# Fitting a helical minibinder to a Gins51 C-terminal domain-containing protein

The surface that the binder covers is almost entirely helical: a strip of leucines runs toward an aromatic patch of tryptophan and tyrosine, with charged side chains along its borders. It belongs to a Gins51 C-terminal domain-containing protein from the TACK group, and the sequence shown may be a single domain of that protein.

Target sequence: MRKTYKAWLNERSEEGIADLPDGFLKECSDHMAQLRLGYNLLEKGSLRHRLATKELELLSYMLRDLLAIRQRKVLNMKPGQREEGFQMLAEDRDVLQKFLEASEARDRLLERTIHGKIEAKKTEHEKRAFAVVRILKDTPAFVSVDGVEIGPYRAGDVVSMPAPNARILVRQSYAKAIDFARGEGEDAD

Starting binder, 65 residues: MSEISKVLLELARELGEILEELKDEYAEEDEDNEEARAELEEAIFRAAEMIEMVLNAFFDEEAKR

The two are predicted to dock like this:
Amino acid sequence: MRKTYKAWLNERSEEGIADLPDGFLKECSDHMAQLRLGYNLLEKGSLRHRLATKELELLSYMLRDLLAIRQRKVLNMKPGQREEGFQMLAEDRDVLQKFLEASEARDRLLERTIHGKIEAKKTEHEKRAFAVVRILKDTPAFVSVDGVEIGPYRAGDVVSMPAPNARILVRQSYAKAIDFARGEGEDAD
Amino acid sequence: MSEISKVLLELARELGEILEELKDEYAEEDEDNEEARAELEEAIFRAAEMIEMVLNAFFDEEAKR
């Protein structure tokens, strides 16, 4: 508790990224784990359980605020400052790397916009990204190409799914494609 | 008042209630029960220490406004 509090106060008072003690995040993680183990052994509603609950809440608040302050400092560094005189955690460097990647993407978007190279998404491509099919055979739930569980489906269902998944079902005769441009959909007996 | 300040103030109130209940139990505990008294003394110290931390954080947060 006291070590986390001191690090938190120091980070709030310093303009730059503060130095953290060696192994600080590991020690905090271990402390939180020990508190949770002890918390689970205490009688719910007892004074000791209530006190442990508040200790966990306070530690979580200080750690969240500490890391948020450090993230703000990392993201507000000028490019020259990023390379000099800062003792960053590996976690801070990972945040900076992701920020630089996002900045490059933003710069590419700006360049495309300035040079008039932004194109509207084609409605046909959006329709081809998802396909509508009629299910011919009962189909169990499965994971789509997007990593989302879809289904299960019953014979006769009309469903929308990612086009690659639809093509597999159509190829295997579990579904039939529906063409919205004409009345050639499956509304026959 | 900020959402963070509201959370800190509520936490201080709850810790204050716990601290007063701990003090009441300590006052009622048998003087010869050294283990129970030591446990209550530790809990009282921890509650008081957390209240100090929370109130300092609250005043710091309000000063940022």
């Amino acid at each position: 508790m006291r070590k986390t509090y001191k690090a938190w106060l120091n980070e709030r008072s310093e303009e730059g990224i503060a130095d953290l003690p060696d192994g600080f995040l590991k020690e905090c993680s271990d402390h939180m784990a020990q508190l949770r183990l002890g918390y689970n052994l205490l009688e719910k509603g007892s004074l000791r359980h209530r006190l442990a609950t508040k200790e966990l809440e306070l530690l979580s608040y200080m750690l969240r605020d500490l890391l948020a302050i450090r993230q703000r400092k990392v993201l507000n560094m000028k490019p020259g400052q990023r390379e000099e005189g800062f003792q960053m955690l590996a976690e801070d460097r990972d945040v900076l790397q992701k920020f630089l990647e996002a900045s490059e993407a933003r710069d590419r978007l700006l360049e495309r916009t300035i040079h008039g190279k932004i194109e509207a998404k084609k409605t046909e491509h959006e329709k081809r990204a998802f396909a509508v099919v009629r299910i011919l055979k009962d189909t169990p739930a499965f994971v789509s190409v997007d990593g989302v569980e879809i289904g299960p489906y019953r014979a006769g269902d009309v469903v929308s799914m990612p086009a690659p998944n639809a093509r597999i079902l159509v190829r295997q005769s579990y579904a039939k494609a529906i063409d919205f441009a004409r009345g050639e959909g499956e509304d026959a007996d | 008042m900020s959402e963070i300040s509201k959370v800190l103030l509520e936490l201080a109130r709850e810790l204050g209630e716990i601290l007063e209940e701990l003090k009441d139990e300590y006052a009622e505990e048998d003087e010869d029960n050294e283990e129970a008294r030591a446990e209550l003394e530790e809990a009282i110290f921890r509650a008081a220490e957390m209240i100090e931390m929370v109130l300092n954080a609250f005043f710091d947060e309000e000063a940022k406004r």

The binder presents two helices. On helix 1, Ile4 and Leu8 meet target Tyr61, Leu11 and Leu15 lie against target Lys54, and Ile18 rests on target Arg50 and Leu51. On helix 2, Met50 and Val54 share target Leu58, while Met53 covers the target's N-terminus.

Every structure and verdict here reflects how a predictive model sees the interface, and none comes from a laboratory measurement. Each trial edits the reference, the best binder design so far, and its edits are carried forward only if they improve on it.

## Helix 1 and the aromatic patch

Trial 1 combines L8V and I18T on helix 1, where Leu8 touches target Tyr61 and Ile18 touches target Arg50 and Leu51. The pair is evaluated for its predicted effect on binding, and the call is strongly unfavorable. No reliable bound arrangement emerges. Both edits remove nonpolar surface, a plausible cause, but this trial cannot separate them.

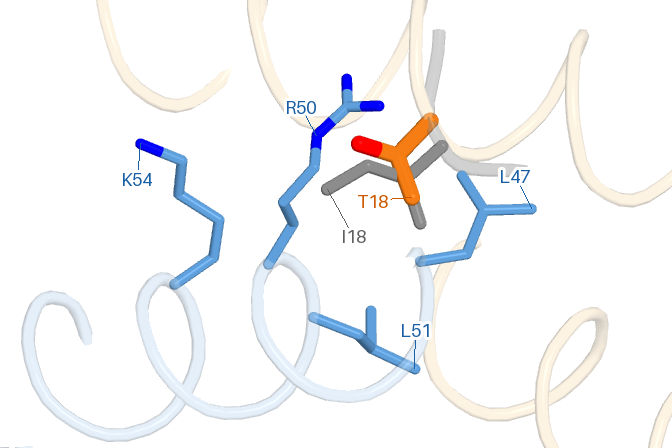
The I18T site, with the old side chain in gray, the new one in orange, and target Leu47, Arg50, Leu51 and Lys54 in blue. Here and below, any dashes link polar atoms that lie close in one sampled model; the description keeps to bonds found in a majority of the models.

Trial 2 makes L8V alone, shortening the side chain that meets target Tyr61. L8V versus the reference: about equivalent in predicted binding. Val8 has no lasting target contact, and binder Leu11 loses target Lys54. Those contacts appear dispensable, which points to I18T, alone or in combination, as the problem in trial 1.

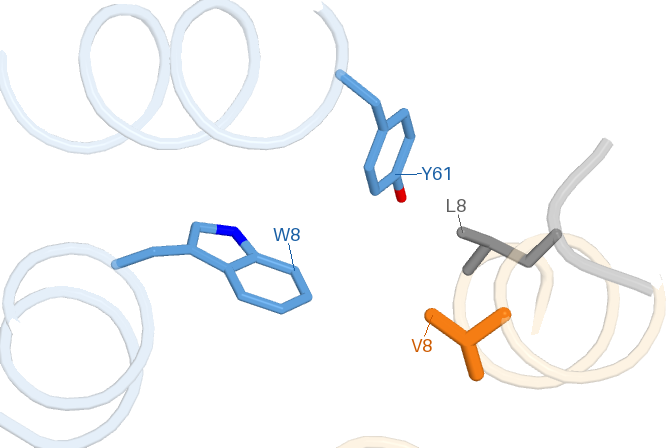
The L8V site with target Trp8 and Tyr61.

Trial 3 pairs L11D with A57W. Binder Leu11 lies against target Lys54 and Leu58, and Ala57, on helix 2, against target Trp8. The variant is predicted to associate about as readily as the reference. Asp11 forms a salt bridge with target Lys54 but sits near the like charge of target Glu57. Binder Trp57 spreads over target Trp8, Leu58, Tyr61, Met62 and Asp65. A gain at one site may offset a loss at the other.

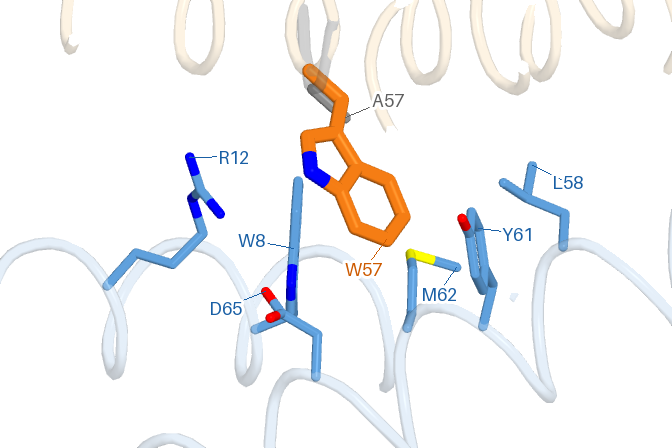
A57W beside target Trp8, Leu58, Tyr61, Met62 and Asp65.

Trial 4 makes A47E and A57Y on helix 2, where Ala47 grazes target Leu51 and Ala57 meets target Trp8. The expected effect on the binder's hold: much looser. The binder cannot be placed with confidence. Since position 57 accepted a large ring in trial 3, a carboxylate beside the target leucine is the likelier culprit, though neither edit is isolated.

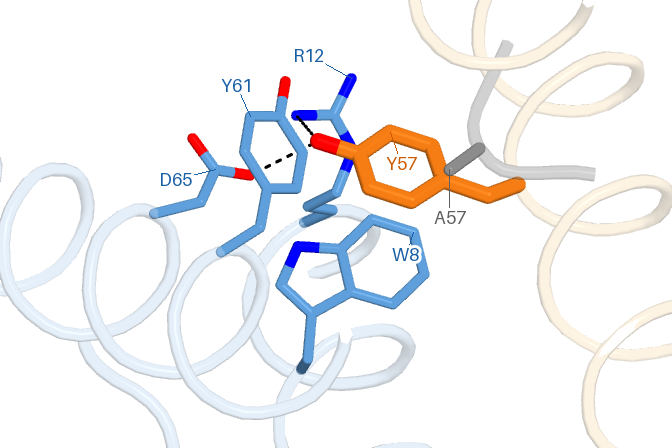
A57Y with target Trp8, Arg12, Tyr61 and Asp65.

## Around target Leu51 and Lys54

Trial 5 introduces A43Y at a helix 2 alanine that only brushes target Leu51. The variant is modelled as roughly as good a binder as the reference. Tyr43 lies against target Arg48 and Leu51, and binder Glu25 gains a salt bridge to that arginine. The contacts do not explain why these additions bring no clear benefit.

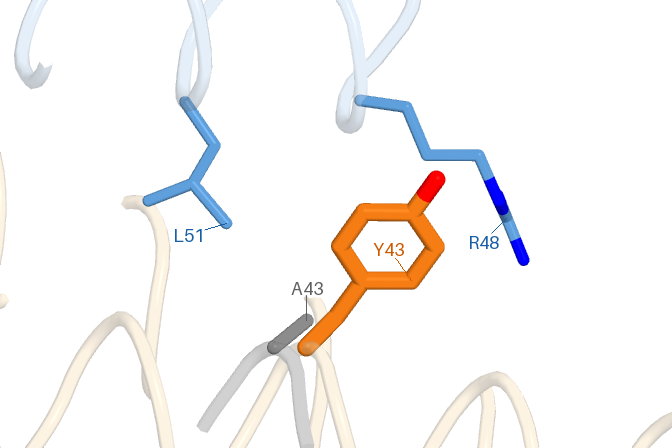
A43Y next to target Arg48 and Leu51.

Trial 6, I18L, rebranches the side chain resting on target Arg50 and Leu51. Evaluated for its computed effect on binding, the edit is neutral. Leu18 keeps both partners and also reaches target Leu47. Leucine matches isoleucine in volume and hydrophobicity, so it probably fills the same space about as well.

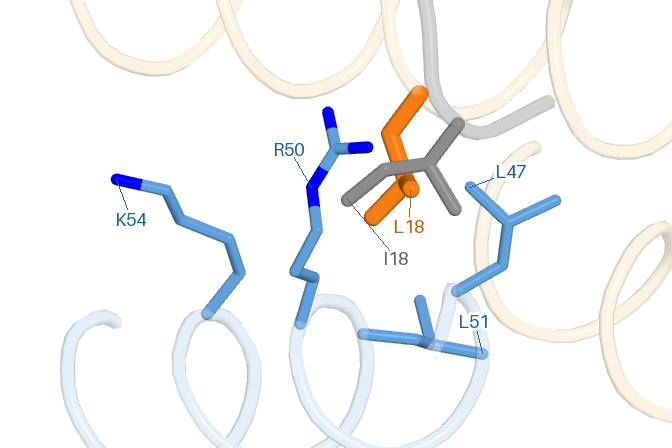
I18L among target Leu47, Arg50, Leu51 and Lys54.

Trial 7 makes L15Y on helix 1, where Leu15 leans on target Lys54. L15Y versus the reference: predicted to be far weaker. Tyr15 contacts target Lys54 and Leu58 and hydrogen bonds to the lysine's backbone. Meanwhile binder Leu8 loses target Tyr61, and binder Leu11 loses target Lys54 and Leu58. The larger ring may disturb the seating of helix 1 at a cost the hydrogen bond cannot repay.

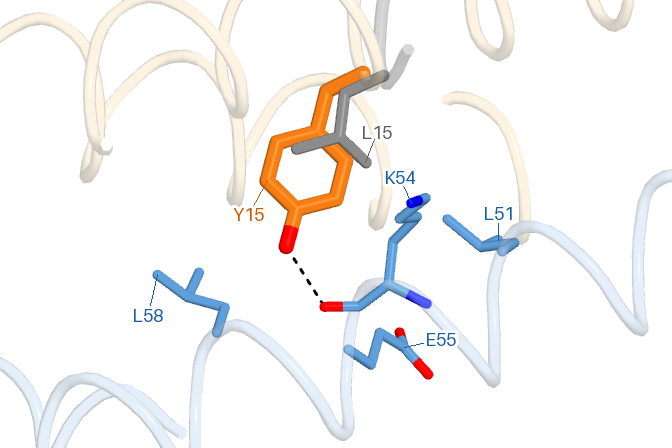
L15Y with target Leu51, Lys54, Glu55 and Leu58.

## The target's N-terminus and the leucine strip

Trial 8 joins L15E with E49W. Binder Leu15 contacts target Lys54, while Glu49, on helix 2, lies along target Arg2 and forms a salt bridge with it. The variant is expected to associate far less readily than the reference, and it yields no trustworthy complex. Losing a hydrophobic contact, losing the salt bridge, or both could be responsible.

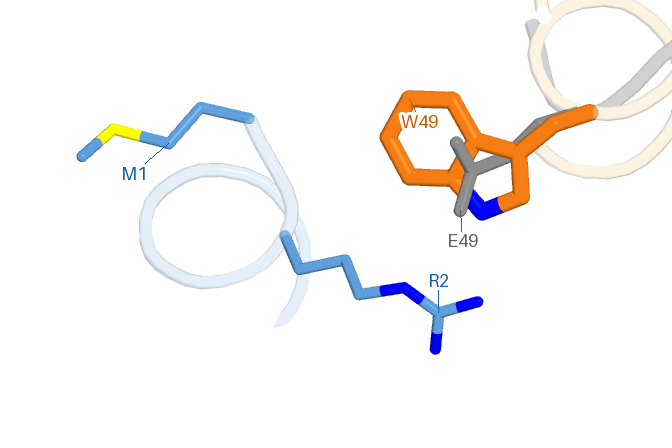
E49W beside target Met1 and Arg2.

Trial 9 makes M53F on helix 2, where Met53 covers target Met1, Arg2 and Tyr5. The predicted hold on the target: neither clearly tighter nor looser. Phe53 keeps the same partners, suggesting that a ring can replace methionine in this setting. Elsewhere, binder Glu25 replaces binder Glu39 in pairing with target Arg48, and binder Asp60 pairs with target Arg12.

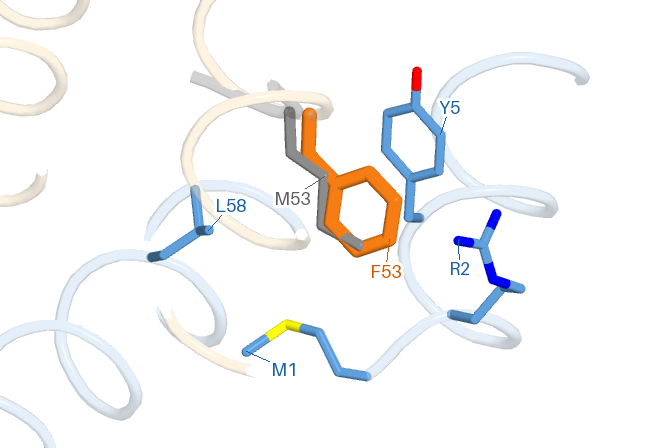
M53F with target Met1, Arg2, Tyr5 and Leu58.

Trial 10 combines M50E and E52I on helix 2. Met50 spans target Met1, Leu51, Glu55 and Leu58, whereas Glu52 hardly reaches target Arg2. The variant is computed to be a worse binder than the reference. Glu50 loses target Leu51 and brings negative charge close to target Glu55. Ile52 finds no stable partner, and binder Leu11 slips off target Lys54. Repulsion at position 50 is a reasonable explanation, although E52I may contribute.

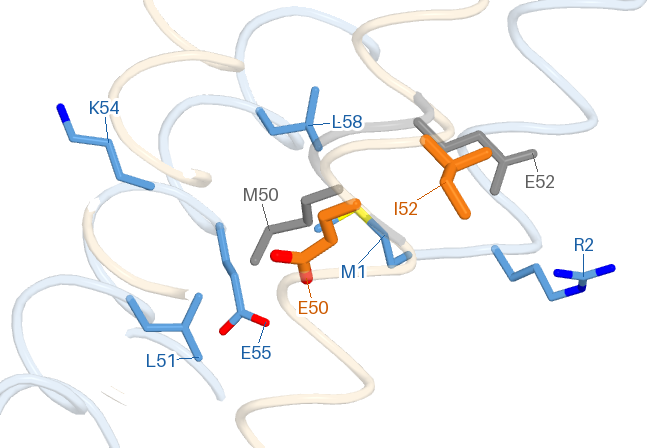
M50E and E52I with target Met1, Arg2, Leu51, Glu55 and Leu58.

Trial 11 makes I18E and E49D, altering the isoleucine on target Arg50 and Leu51 and the glutamate paired with target Arg2. The call on predicted binding is strongly unfavorable, with no dependable structure to inspect. A charge at position 18 probably suits the neighboring target leucine poorly, and the shorter Asp49 may also reach its arginine less easily.

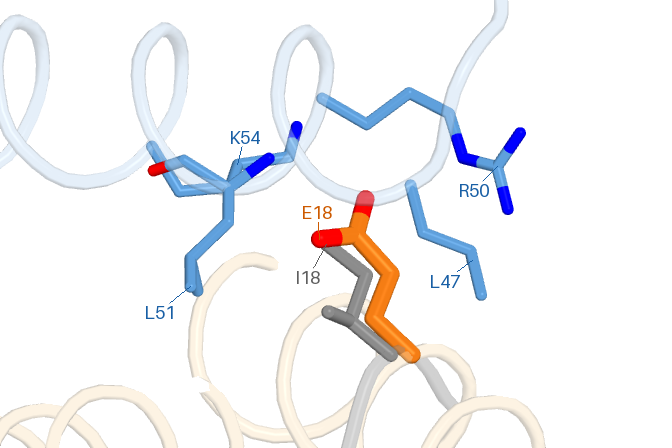
I18E with target Leu47, Arg50, Leu51 and Lys54.

Trial 12 makes I18A alone, again at the contact with target Arg50 and Leu51. I18A versus the reference: far weaker in the prediction. No convincing binding mode remains. Alanine adds no charge and favors helices, so the likely cause is the missing hydrophobic bulk. The starting design is still the reference.

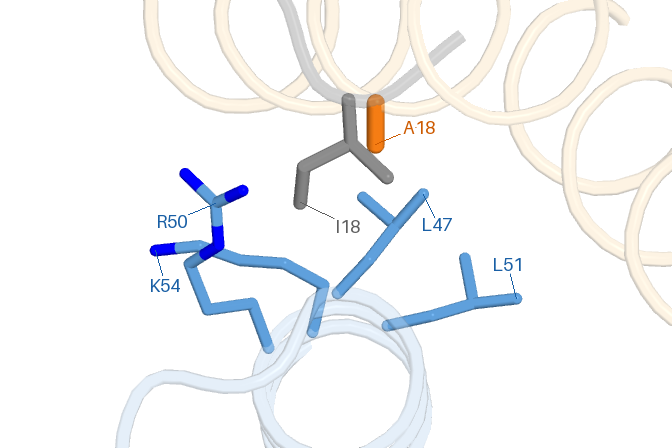
I18A with target Leu47, Arg50, Leu51 and Lys54.

## Target Tyr5, Trp8 and Arg12

Trial 13 pairs I4M with A47G. Ile4, early in helix 1, touches target Tyr61, and Ala47 skims target Leu51. The variant is predicted to associate more readily than the reference, and it becomes the new reference with both edits. Met4 reaches target Trp8 and Arg12 as well as Tyr61, while Gly47 still only skims the leucine. Binder Met53 gains a backbone hydrogen bond to target Tyr5.

Flexible methionine may suit the aromatic patch, and glycine may let helix 2 settle differently, but their shares are unknown. Binder Leu8 and Leu11 lose the same contacts as in trial 7, so those losses alone are unlikely to explain that earlier result.

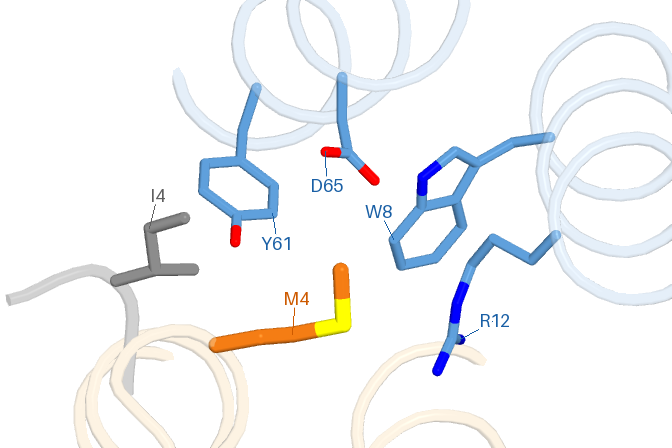
I4M beside target Trp8, Arg12, Tyr61 and Asp65.

Trial 14 makes L22T and K64R. Leu22, on helix 1, rests on target Leu47, and Lys64, on helix 2, sits near the like charge of target Arg12. The modelled effect on the binder's hold: looser. Thr22 scarcely meets the leucine. Arg64 lies against target Arg12 and hydrogen bonds to its backbone, yet the positive charges remain close. Lost nonpolar contact may outweigh the new bond, though the edits are not tested separately.

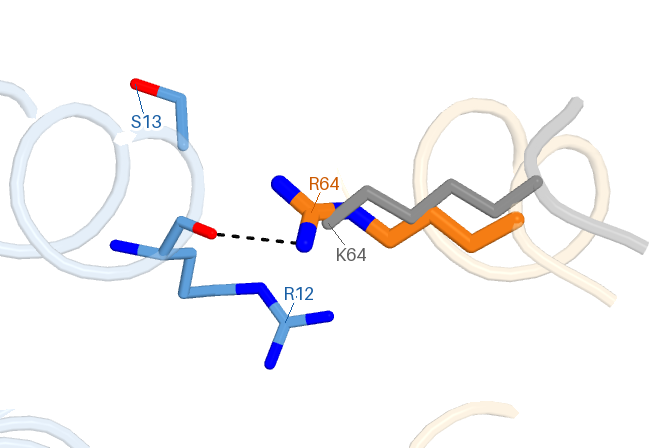
K64R next to target Arg12 and Ser13.

Trial 15 applies M53F to the current reference, where Met53 contacts target Met1, Arg2 and Tyr5 and has a backbone hydrogen bond to that tyrosine. The variant is predicted to be a worse binder than the reference. Phe53 keeps the packing but lacks the bond. Binder Met4 loses target Trp8 and Arg12, and binder Val7 loses target Tyr61, while binder Leu8 and Leu11 regain their original contacts. The ring seems to undo the arrangement gained in trial 13, which would explain why an edit that was neutral earlier now has a cost.

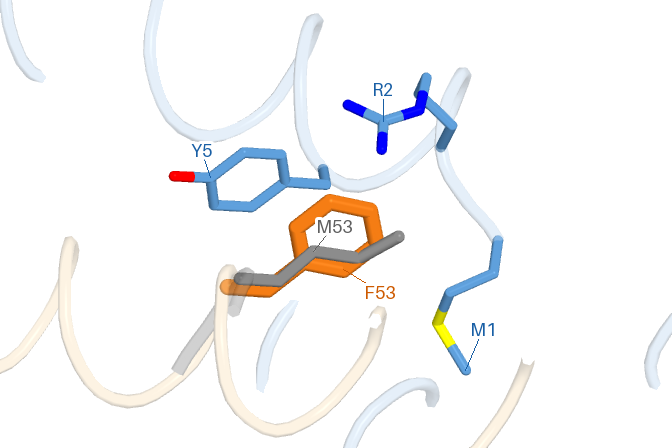
M53F with target Met1, Arg2 and Tyr5.

## The target helix from Arg50 to Tyr61

Trial 16 combines I18Y and V54M. Binder Ile18 sits on target Arg50 and Leu51, and binder Val54 on target Leu58. Evaluated for its expected effect on binding, the pair is strongly unfavorable. The binder's placement is too uncertain to assign contacts. Both edits enlarge side chains that already touch the target, so crowding at either site is plausible.

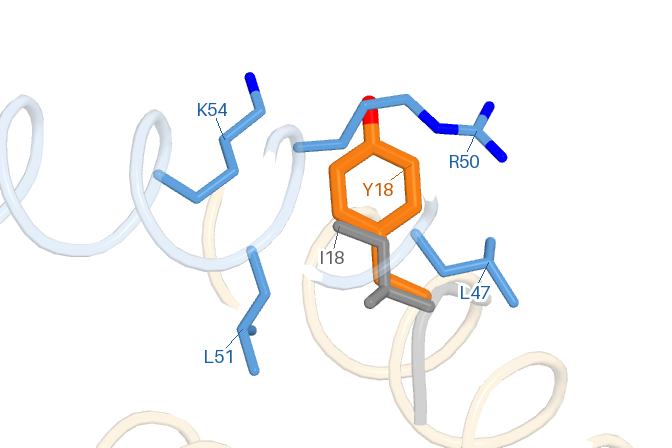
I18Y among target Leu47, Arg50, Leu51 and Lys54.

Trial 17 makes L11F on helix 1. In the current reference, Leu11 has only glancing contact with target Lys54, Glu57 and Leu58. L11F versus the reference: predicted to be stronger, so the edit is carried forward. Phe11 settles against target Glu57, Leu58 and Tyr61, and binder Glu14 is no longer close to the like charge of target Glu57. The ring probably fills space that leucine leaves open, and reduced repulsion may help.

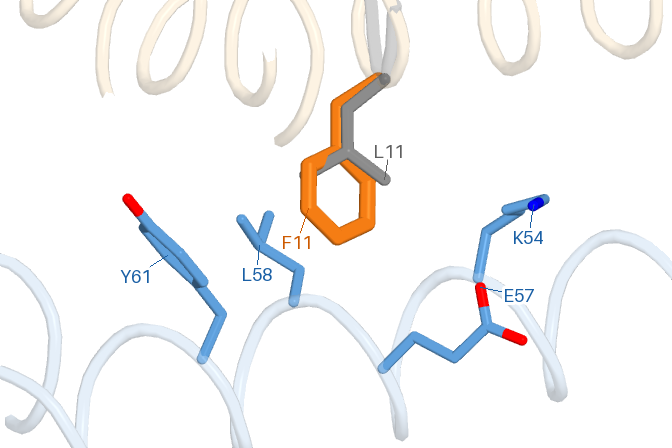
L11F with target Lys54, Glu57, Leu58 and Tyr61.

Trial 18 makes I18Y alone, replacing the isoleucine on target Arg50 and Leu51. The variant is computed to associate far less readily than the reference. Tyr18 touches target Arg50 and Lys54 but loses Leu51. The long, polar-tipped ring apparently cannot occupy the space that suits isoleucine or leucine.

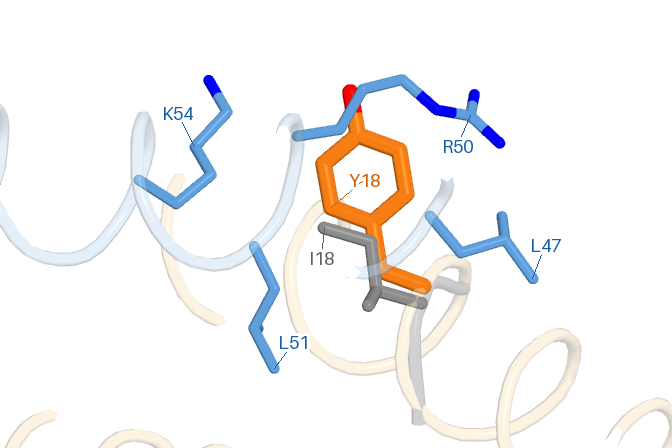
I18Y beside target Leu47, Arg50, Leu51 and Lys54.

## The whole interface

The best design carries I4M, L11F and A47G. It is predicted to bind far better than the starting design, and its interface is modelled with confidence.

Final binder: MSEMSKVLLEFARELGEILEELKDEYAEEDEDNEEARAELEEAIFRGAEMIEMVLNAFFDEEAKR

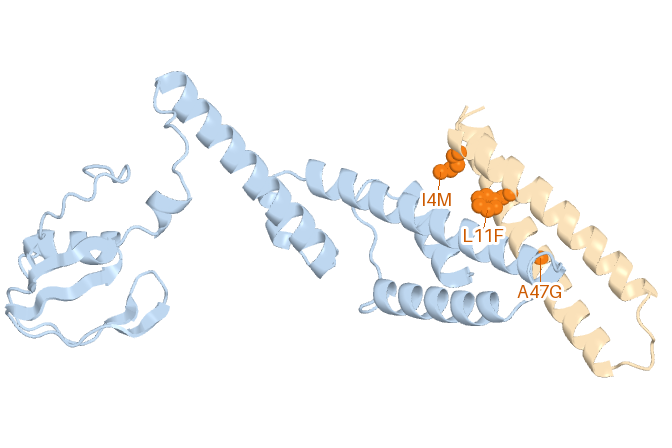
The whole final complex, with the target in pale blue, the binder in pale orange, and side chains that differ from the start as orange spheres.

The predictions favor a medium-sized aliphatic side chain at binder position 18, against target Arg50 and Leu51. Isoleucine and leucine serve, alanine and tyrosine do not, and the paired edits that include threonine or glutamate also fare badly. Leucine is preferred to tyrosine at position 15. Toward the aromatic patch, the favored combination is Phe11 on target Leu58 and Tyr61 with Met4 on target Trp8 and Arg12, the latter tested only alongside Gly47.

On helix 2, the favored design keeps Met50 and Val54 over target Leu58, and Met53 at the target's N-terminus. Complementary charges line the border: binder Glu14, Glu21, Glu39 and Glu61 pair with target Lys54, Arg50, Arg48 and Arg12 respectively, binder Glu49 and Glu52 with target Arg2, and binder Arg46 with target Glu55. Their individual worth is untested.

The predictions disfavor variants that put acidic side chains at binder positions 15, 18, 47 or 50, or threonine at 22, although each came with a second edit. Extra contacts, as with binder Tyr43, are not enough by themselves. What this target appears to reward is a nonpolar face whose side chains fit the available space, with charge kept to the edges.